Substitutions in a minibinder against a Trichomonas vaginalis KilA-N protein

The target is a KilA-N domain-containing protein from Trichomonas vaginalis, possibly represented here by a single domain. Its site is mostly helical, with contributions from strands and loops, and mixes hydrophobic side chains with polar and charged ones.

Target sequence: MSTSENTTTAIVHEAINEEYEYIQYNKQLRLIRSVKDDMYQMQSILTACFAPENKTPNEWFELNSTHELLSEFEHVELKKMYQDRQNLPSHLKGIYVHKFLVSSIAILHVFH

The starting minibinder has 70 residues: MKMTEEEREEIYRYVDTAIQLLEIFGDEVSPSFLERLIDIMEEQASEDEEEPAEAIRDKLEEVIRRLRRR

Here is the predicted structure of the unmutated complex.
């Protein structure tokens, strides 16, 4: 093994099934990604951000700040920005968001 | 007023993660969207959250400058 460098910045993809994967950016930051449409499980984002269990995806979407932010996408079909996916194994269920929303979720969660 | 030491340590973990995700995903959106996000974030942050909000704003502004140079 010739990996004596401190290169832990490689992105690691670990398939869950044909459609979903864990994508790991570092030791702490691992998300669930939908391969076919590049959408991210919101719960995995909140978990990576250390959100308490009572700060849920539904609560995030109820915020006035979220409504203001989402108005920037009025011309985009809403299901392209987020979708609730329930016909999945239990650990994959939930709301999936477009990559445009990932930073916003993380940032607004800090001050919620 | 003043956060507890535990609350301060917790919010810095949140800020660190938000900055990492912004570095990974921030280039996916427009500068005007990021400017809007700054405004919304600062409106939501309380007075005792000014320091963590400033850290995130600084990173957002860095990403905006990077995008406008392209």
């Amino acid at each position: 093994m010739s990996t004596s460098e401190n290169t832990t910045t490689a992105i690691v993809h670990e398939a869950i099934n044909e459609e979903y994967e864990y994508i790991q950016y570092n030791k702490q930051l691992r998300l669930i990604r939908s391969v076919k449409d590049d959408m991210y499980q919101m719960q995995s984002i909140l978990t990576a951000c250390f959100a308490p269990e009572n700060k849920t995806p539904n609560e995030w979407f109820e915020l006035n700040s979220t409504h203001e932010l989402l108005s920037e996408f009025e011309h985009v079909e809403l299901k392209k920005m987020y979708q609730d996916r329930q016909n999945l194994p239990s650990h994959l269920k939930g709301i999936y968001v477009h990559k445009f929303l990932v930073s916003s979720i993380a940032i607004l969660h800090v001050f919620h | 007023m003043k956060m507890t030491e535990e609350e301060r340590e917790e919010i810095y973990r949140y800020v660190d993660t938000a900055i990492q995700l912004l570095e990974i995903f921030g280039d996916e959106v427009s500068p005007s969207f990021l400017e809007r996000l700054i405004d919304i974030m600062e409106e939501q942050a309380s007075e005792d959250e000014e320091e963590p909000a400033e850290a995130i704003r600084d990173k957002l502004e860095e990403v905006i400058r990077r995008l406008r140079r392209r």

Binder helix 1 runs from target F50 to target Y25 and K99, helix 2 lies against target E68, L69 and E72, and helix 3 meets target I107 and F111. All structures and binding effects here are computed estimates, still to be confirmed by experiment. Each trial makes substitutions in the template, meaning the best design so far, and is compared with it.

Trial 1 is L60I, and the short version is likely no change in binding. In binder helix 3, isoleucine rests against target I107 just as leucine does, so this contact seems to accept either hydrophobic shape. The starting design remains the template.

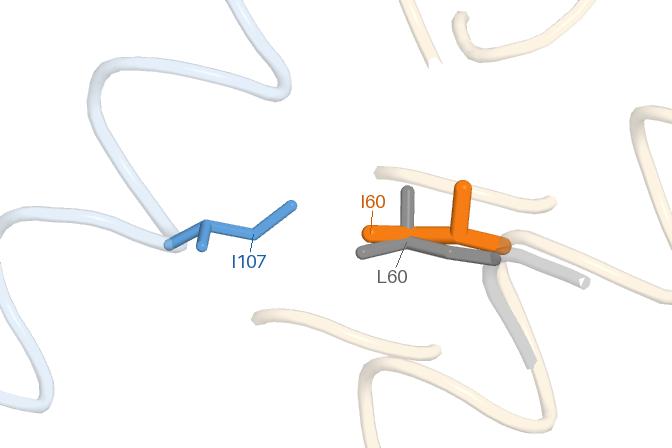
Binder L60I beside target I107, with the old side chain gray, the new one orange and the target residue blue. The close-ups each come from a single predicted structure, whose polar contacts are dashed; a bond that most other predictions lack is treated as absent in the text.

In trial 2, the L22R variant is predicted to be a far weaker binder than the template. L22, in binder helix 1, only grazes target S103 and I107. The variant cannot be placed reliably on the target, so its contacts are unknown, but a long, charged side chain may be hard to accommodate there. Leucine stays.

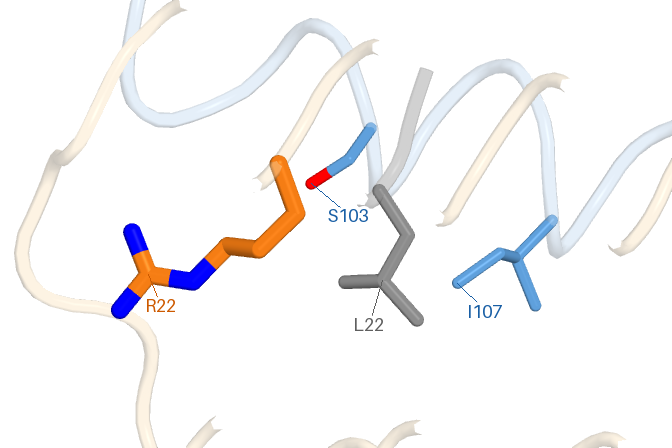
Binder L22R with target S103 and I107.

Trial 3 is L22A+A53L, and in a word the prediction is worse. Binder A22 still grazes target S103 and I107, and L53 in helix 3 keeps the contact with target F111. However, binder Q44 loses its hydrogen bonds to the backbone of target L108 and F111. Extra bulk at 53 may disturb that corner, though neither substitution is tested alone. Both are dropped.

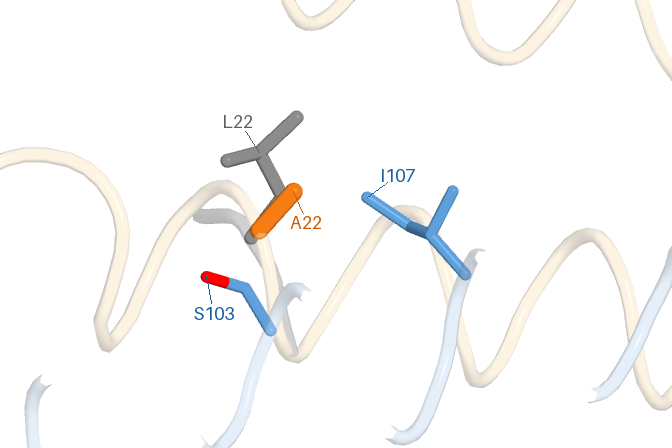
Binder L22A with target S103 and I107.

In trial 4, the binder bearing F25L+F33L is expected to engage the target less tightly than the template does. F25, in binder helix 1, nestles among target Y25, L31, Y40, K99 and V102, of which leucine reaches only V102. In helix 2, leucine at 33 keeps target E72 and F73 but loses L69. Aromatic rings probably fill these spaces better, and the template keeps both.

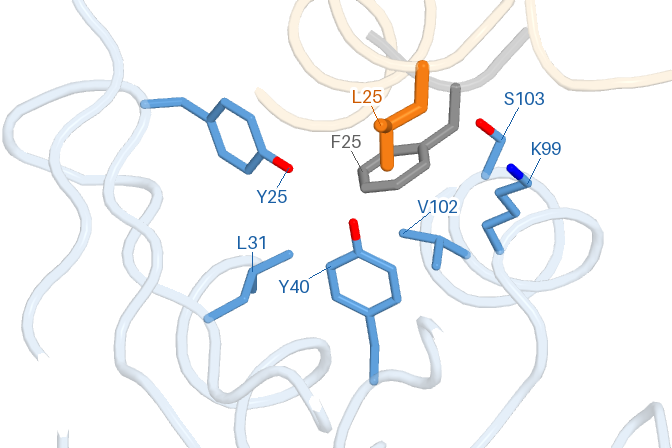
Binder F25L among target Y25, L31, Y40, K99 and V102.

Introduce L21R+L22Y in trial 5 and what you get is a large decline in predicted binding. L21, in binder helix 1, sits against target L29, V102 and A106, a hydrophobic patch where burying a charge should be costly. That is only an inference, since the variant has no dependable modelled placement and the tyrosine could also contribute. The pair is discarded.

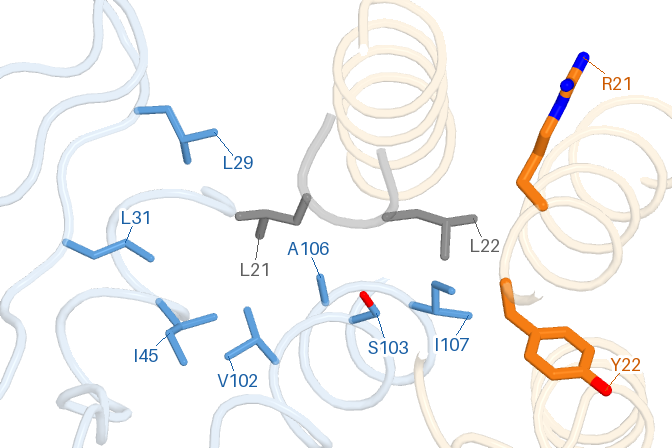
Binder L21R+L22Y laid onto the template's pose, near target L29, V102, S103, A106 and I107.

Trial 6, A45G+A53V, comes down to likely worse binding. Glycine in the binder loop gives up alanine's contact with target F111, while valine at 53 maintains its own. Binder Q44 again loses its hydrogen bonds to the target backbone. A looser loop or crowding by valine could be responsible, and both alanines stay.

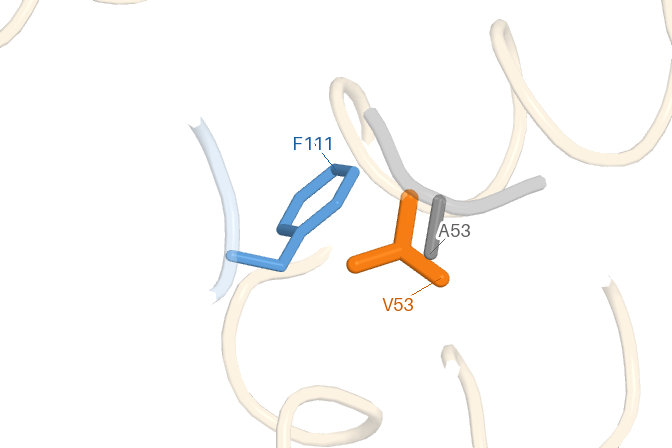
Binder A53V beside target F111.

In trial 7, the Y14M variant is a stronger predicted binder than the template. In binder helix 1, methionine touches the same target residues as tyrosine: F50, H109 and V110. The contacts do not explain the gain, although a flexible hydrophobic chain may settle here more easily than a rigid ring. Y14M enters the template.

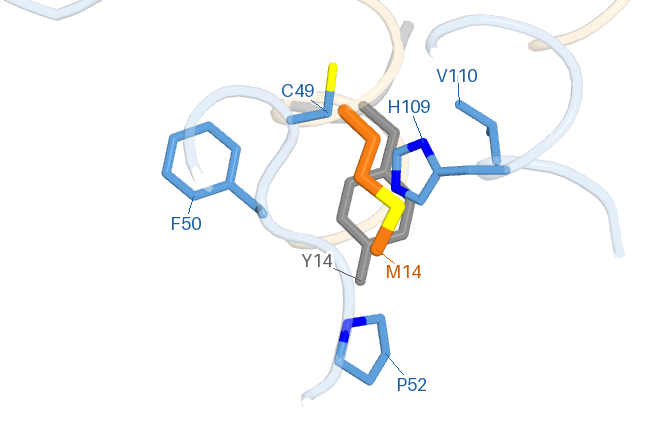
Binder Y14M with target F50, H109 and V110.

Trial 8 is E5P, and the one-word forecast is neutral. Neither residue makes lasting contact with the target. Proline usually disrupts helices, but near the beginning of binder helix 1 its missing backbone hydrogen bond probably matters little. The template is unchanged.

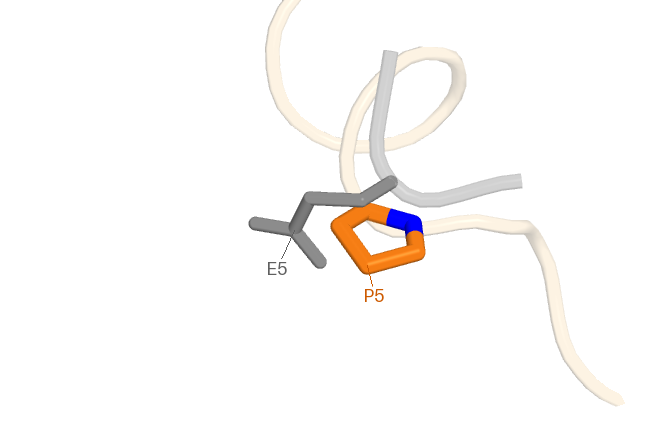
Binder E5P, with no target residue near enough to draw.

In trial 9, the binder bearing R36G is modelled to engage the target about as tightly as the template does. Glycine removes the salt bridges from binder helix 2 to target E68 and E72. Such pairs may contribute little overall, because water also solvates the separated charges well. R36 is retained.

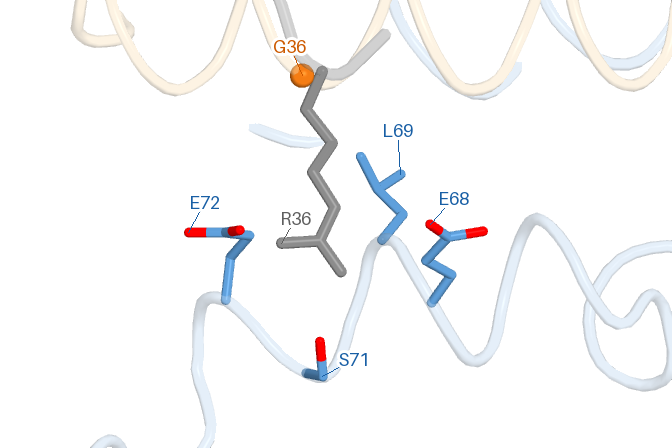
Binder R36G with target E68 and E72.

Introduce E28Q in trial 10 and you get essentially no shift in computed binding. In binder helix 1, the salt bridge to target K99 becomes a hydrogen bond, and packing against target K99 and F100 persists. A neutral polar partner appears sufficient, but the template keeps E28.

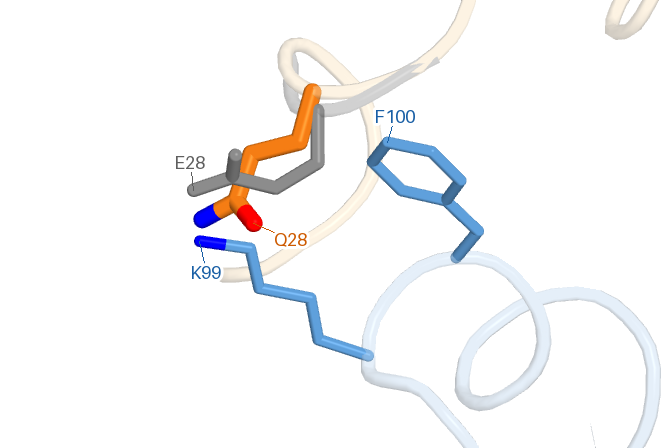
Binder E28Q beside target K99 and F100.

The short version for trial 11, I24M+R36W, is likely much worse binding. Methionine in binder helix 1 preserves the contact with target Y25. Tryptophan trades the salt bridges for packing against target E72, which binder F33 no longer touches. Since R36G tolerates losing those bridges, tryptophan's bulk or the change at 24 is a more plausible cause. Neither is kept.

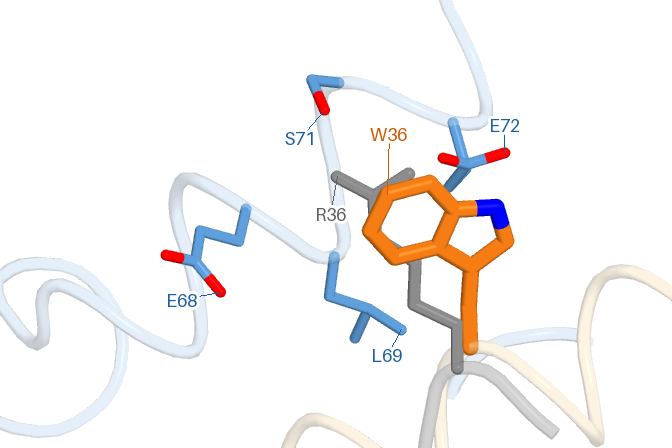
Binder R36W with target E68, L69 and E72.

In trial 12, the V29L variant is predicted to bind more strongly than the template. This binder loop residue leans on target F100 before and after, and the longer leucine may cover the ring better. Elsewhere, binder T17 gains contact with target A48, while binder L37 loses target L108. V29L joins Y14M in the template.

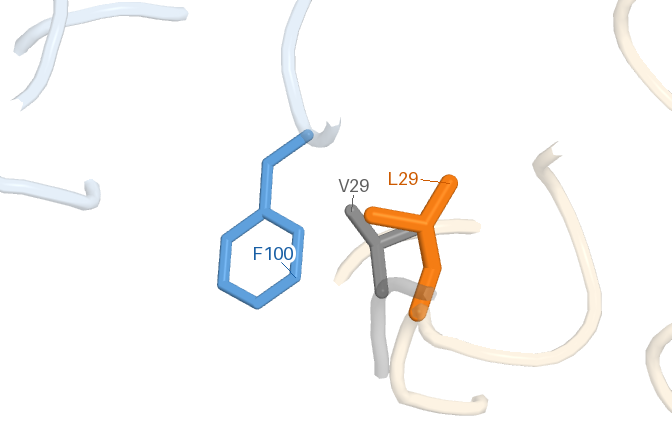
Binder V29L beside target F100.

Trial 13 is R36K, and its predicted effect, in a word, is neutral. Lysine preserves the positive charge and the salt bridge to target E72, and also lies against target E68. This fits the tolerance seen with glycine, and the template stays as it is.

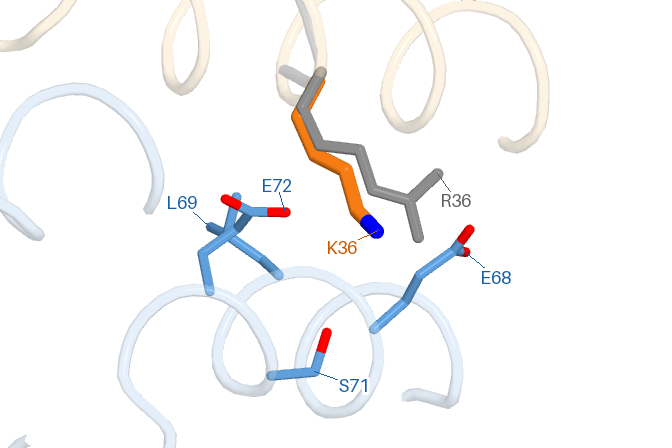
Binder R36K with target E68 and E72.

In trial 14, the binder bearing F33Y+A53S is expected to hold the target far less tightly than the template does. Tyrosine keeps the ring's contacts with target L69, E72 and F73 and adds a hydrogen bond to target S104. Serine loses alanine's contact with target F111, perhaps because a hydroxyl suits that hydrophobic surface poorly. This trial cannot separate the two effects, and the pair is dropped.

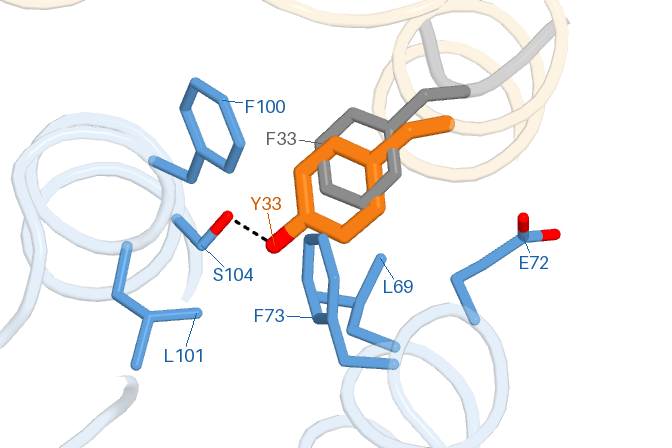
Binder F33Y among target L69, E72, F73 and S104.

Introduce E43L in trial 15 and the result is a steep decline in predicted binding. E43, in binder helix 2, lies near the like-charged target E68, which leucine only brushes. Although that possible repulsion disappears, binder Q44 loses its hydrogen bonds to the target backbone and binder A18 loses target I107. The helices may shift, for reasons the contacts leave unclear. E43 stays.

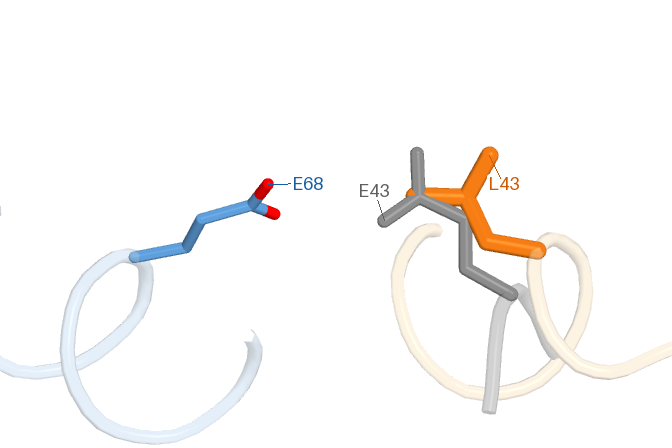
Binder E43L beside target E68.

For trial 16, T17P+L37Q, the short answer is likely no change in binding. Proline in binder helix 1 loses threonine's hydrogen bond to the backbone of target A48 and rests against target C49 and F50. Glutamine in helix 2 keeps leucine's contacts with target S104 and I107 and adds a hydrogen bond to S104. The effects may cancel or both be small. Neither is adopted.

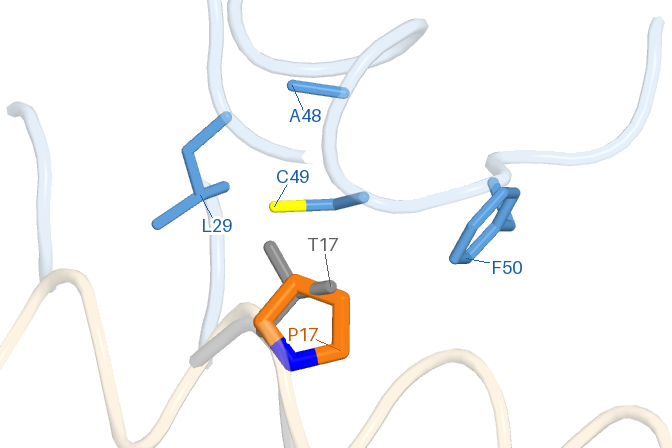
Binder T17P with target A48, C49 and F50.

In trial 17, the F25S+L29G variant is computed to be a far weaker binder than the template. Serine gives up the ring's packing against target L31, Y40, K99 and V102, and glycine scarcely reaches target F100. Stripping neighbouring hydrophobic contacts probably explains the loss, though each substitution's share is unknown. Both are discarded.

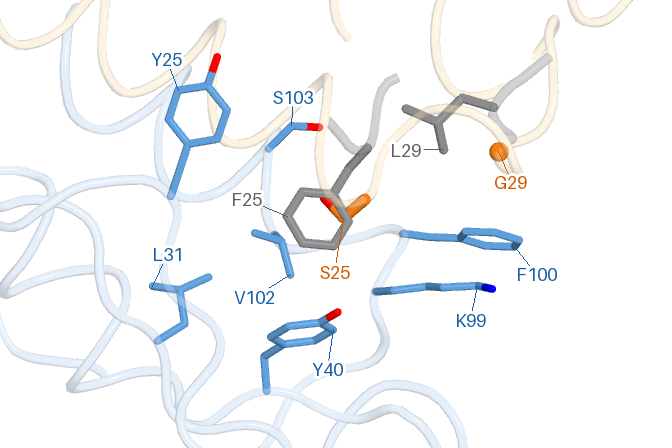
Binder F25S+L29G with target Y25, L31, Y40, K99, F100 and V102.

Trial 18 is I11K+F33Y, and in a word the prediction is better. In binder helix 1, isoleucine only skims target V110, whereas lysine lies against it and hydrogen-bonds to its backbone. Tyrosine again adds a hydrogen bond to target S104. Either or both could supply the gain, and the pair enters the template. Tyrosine's presence here also points to A53S as the likelier problem in trial 14.

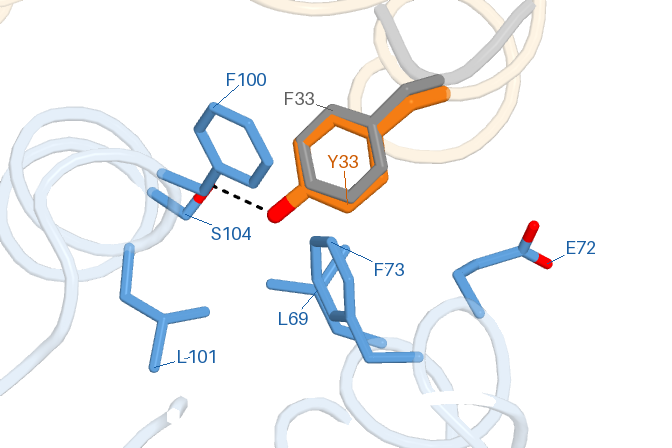
Binder F33Y with target L69, E72, F73 and S104.

The best design overall carries I11K+Y14M+V29L+F33Y. It is predicted to bind far better than the starting design, and its interface is modelled with confidence.

Final sequence: MKMTEEEREEKYRMVDTAIQLLEIFGDELSPSYLERLIDIMEEQASEDEEEPAEAIRDKLEEVIRRLRRR

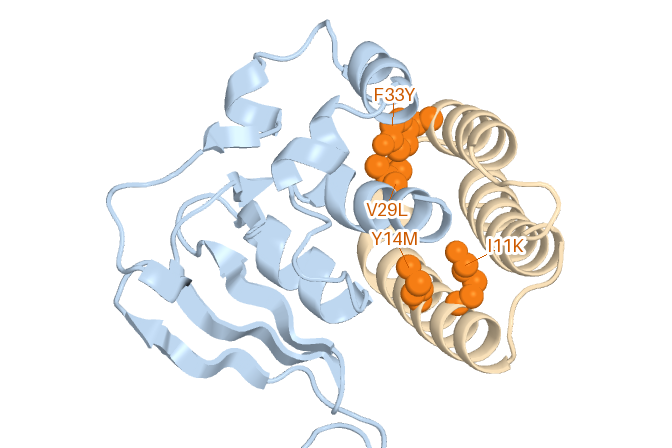
The final complex, with the target pale blue, the binder pale orange and side chains that differ from the start as orange spheres.

For this target, the predictions favor broad hydrophobic packing supported by hydrogen bonds. On the binder, that means an aromatic ring at 25 beside target L31, Y40 and V102, leucine at 29 against target F100, methionine at 14 by target V110, and leucines retained at 21 and 22. Binder K11 and Y33 are favored as a pair, bonding to the target's V110 backbone and to its S104. Around target F111, the preferred designs keep small alanines at binder 45 and 53, along with binder Q44's hydrogen bonds to the target backbone.

The salt bridges from binder 28 and 36 each appear dispensable. The predictions argue against arginine at binder 22, leucine at 43, and shrinking 25 and 29 together. From paired substitutions only, they also suggest avoiding a charge at 21, tryptophan at 36 alongside methionine at 24, and larger or polar side chains at 53.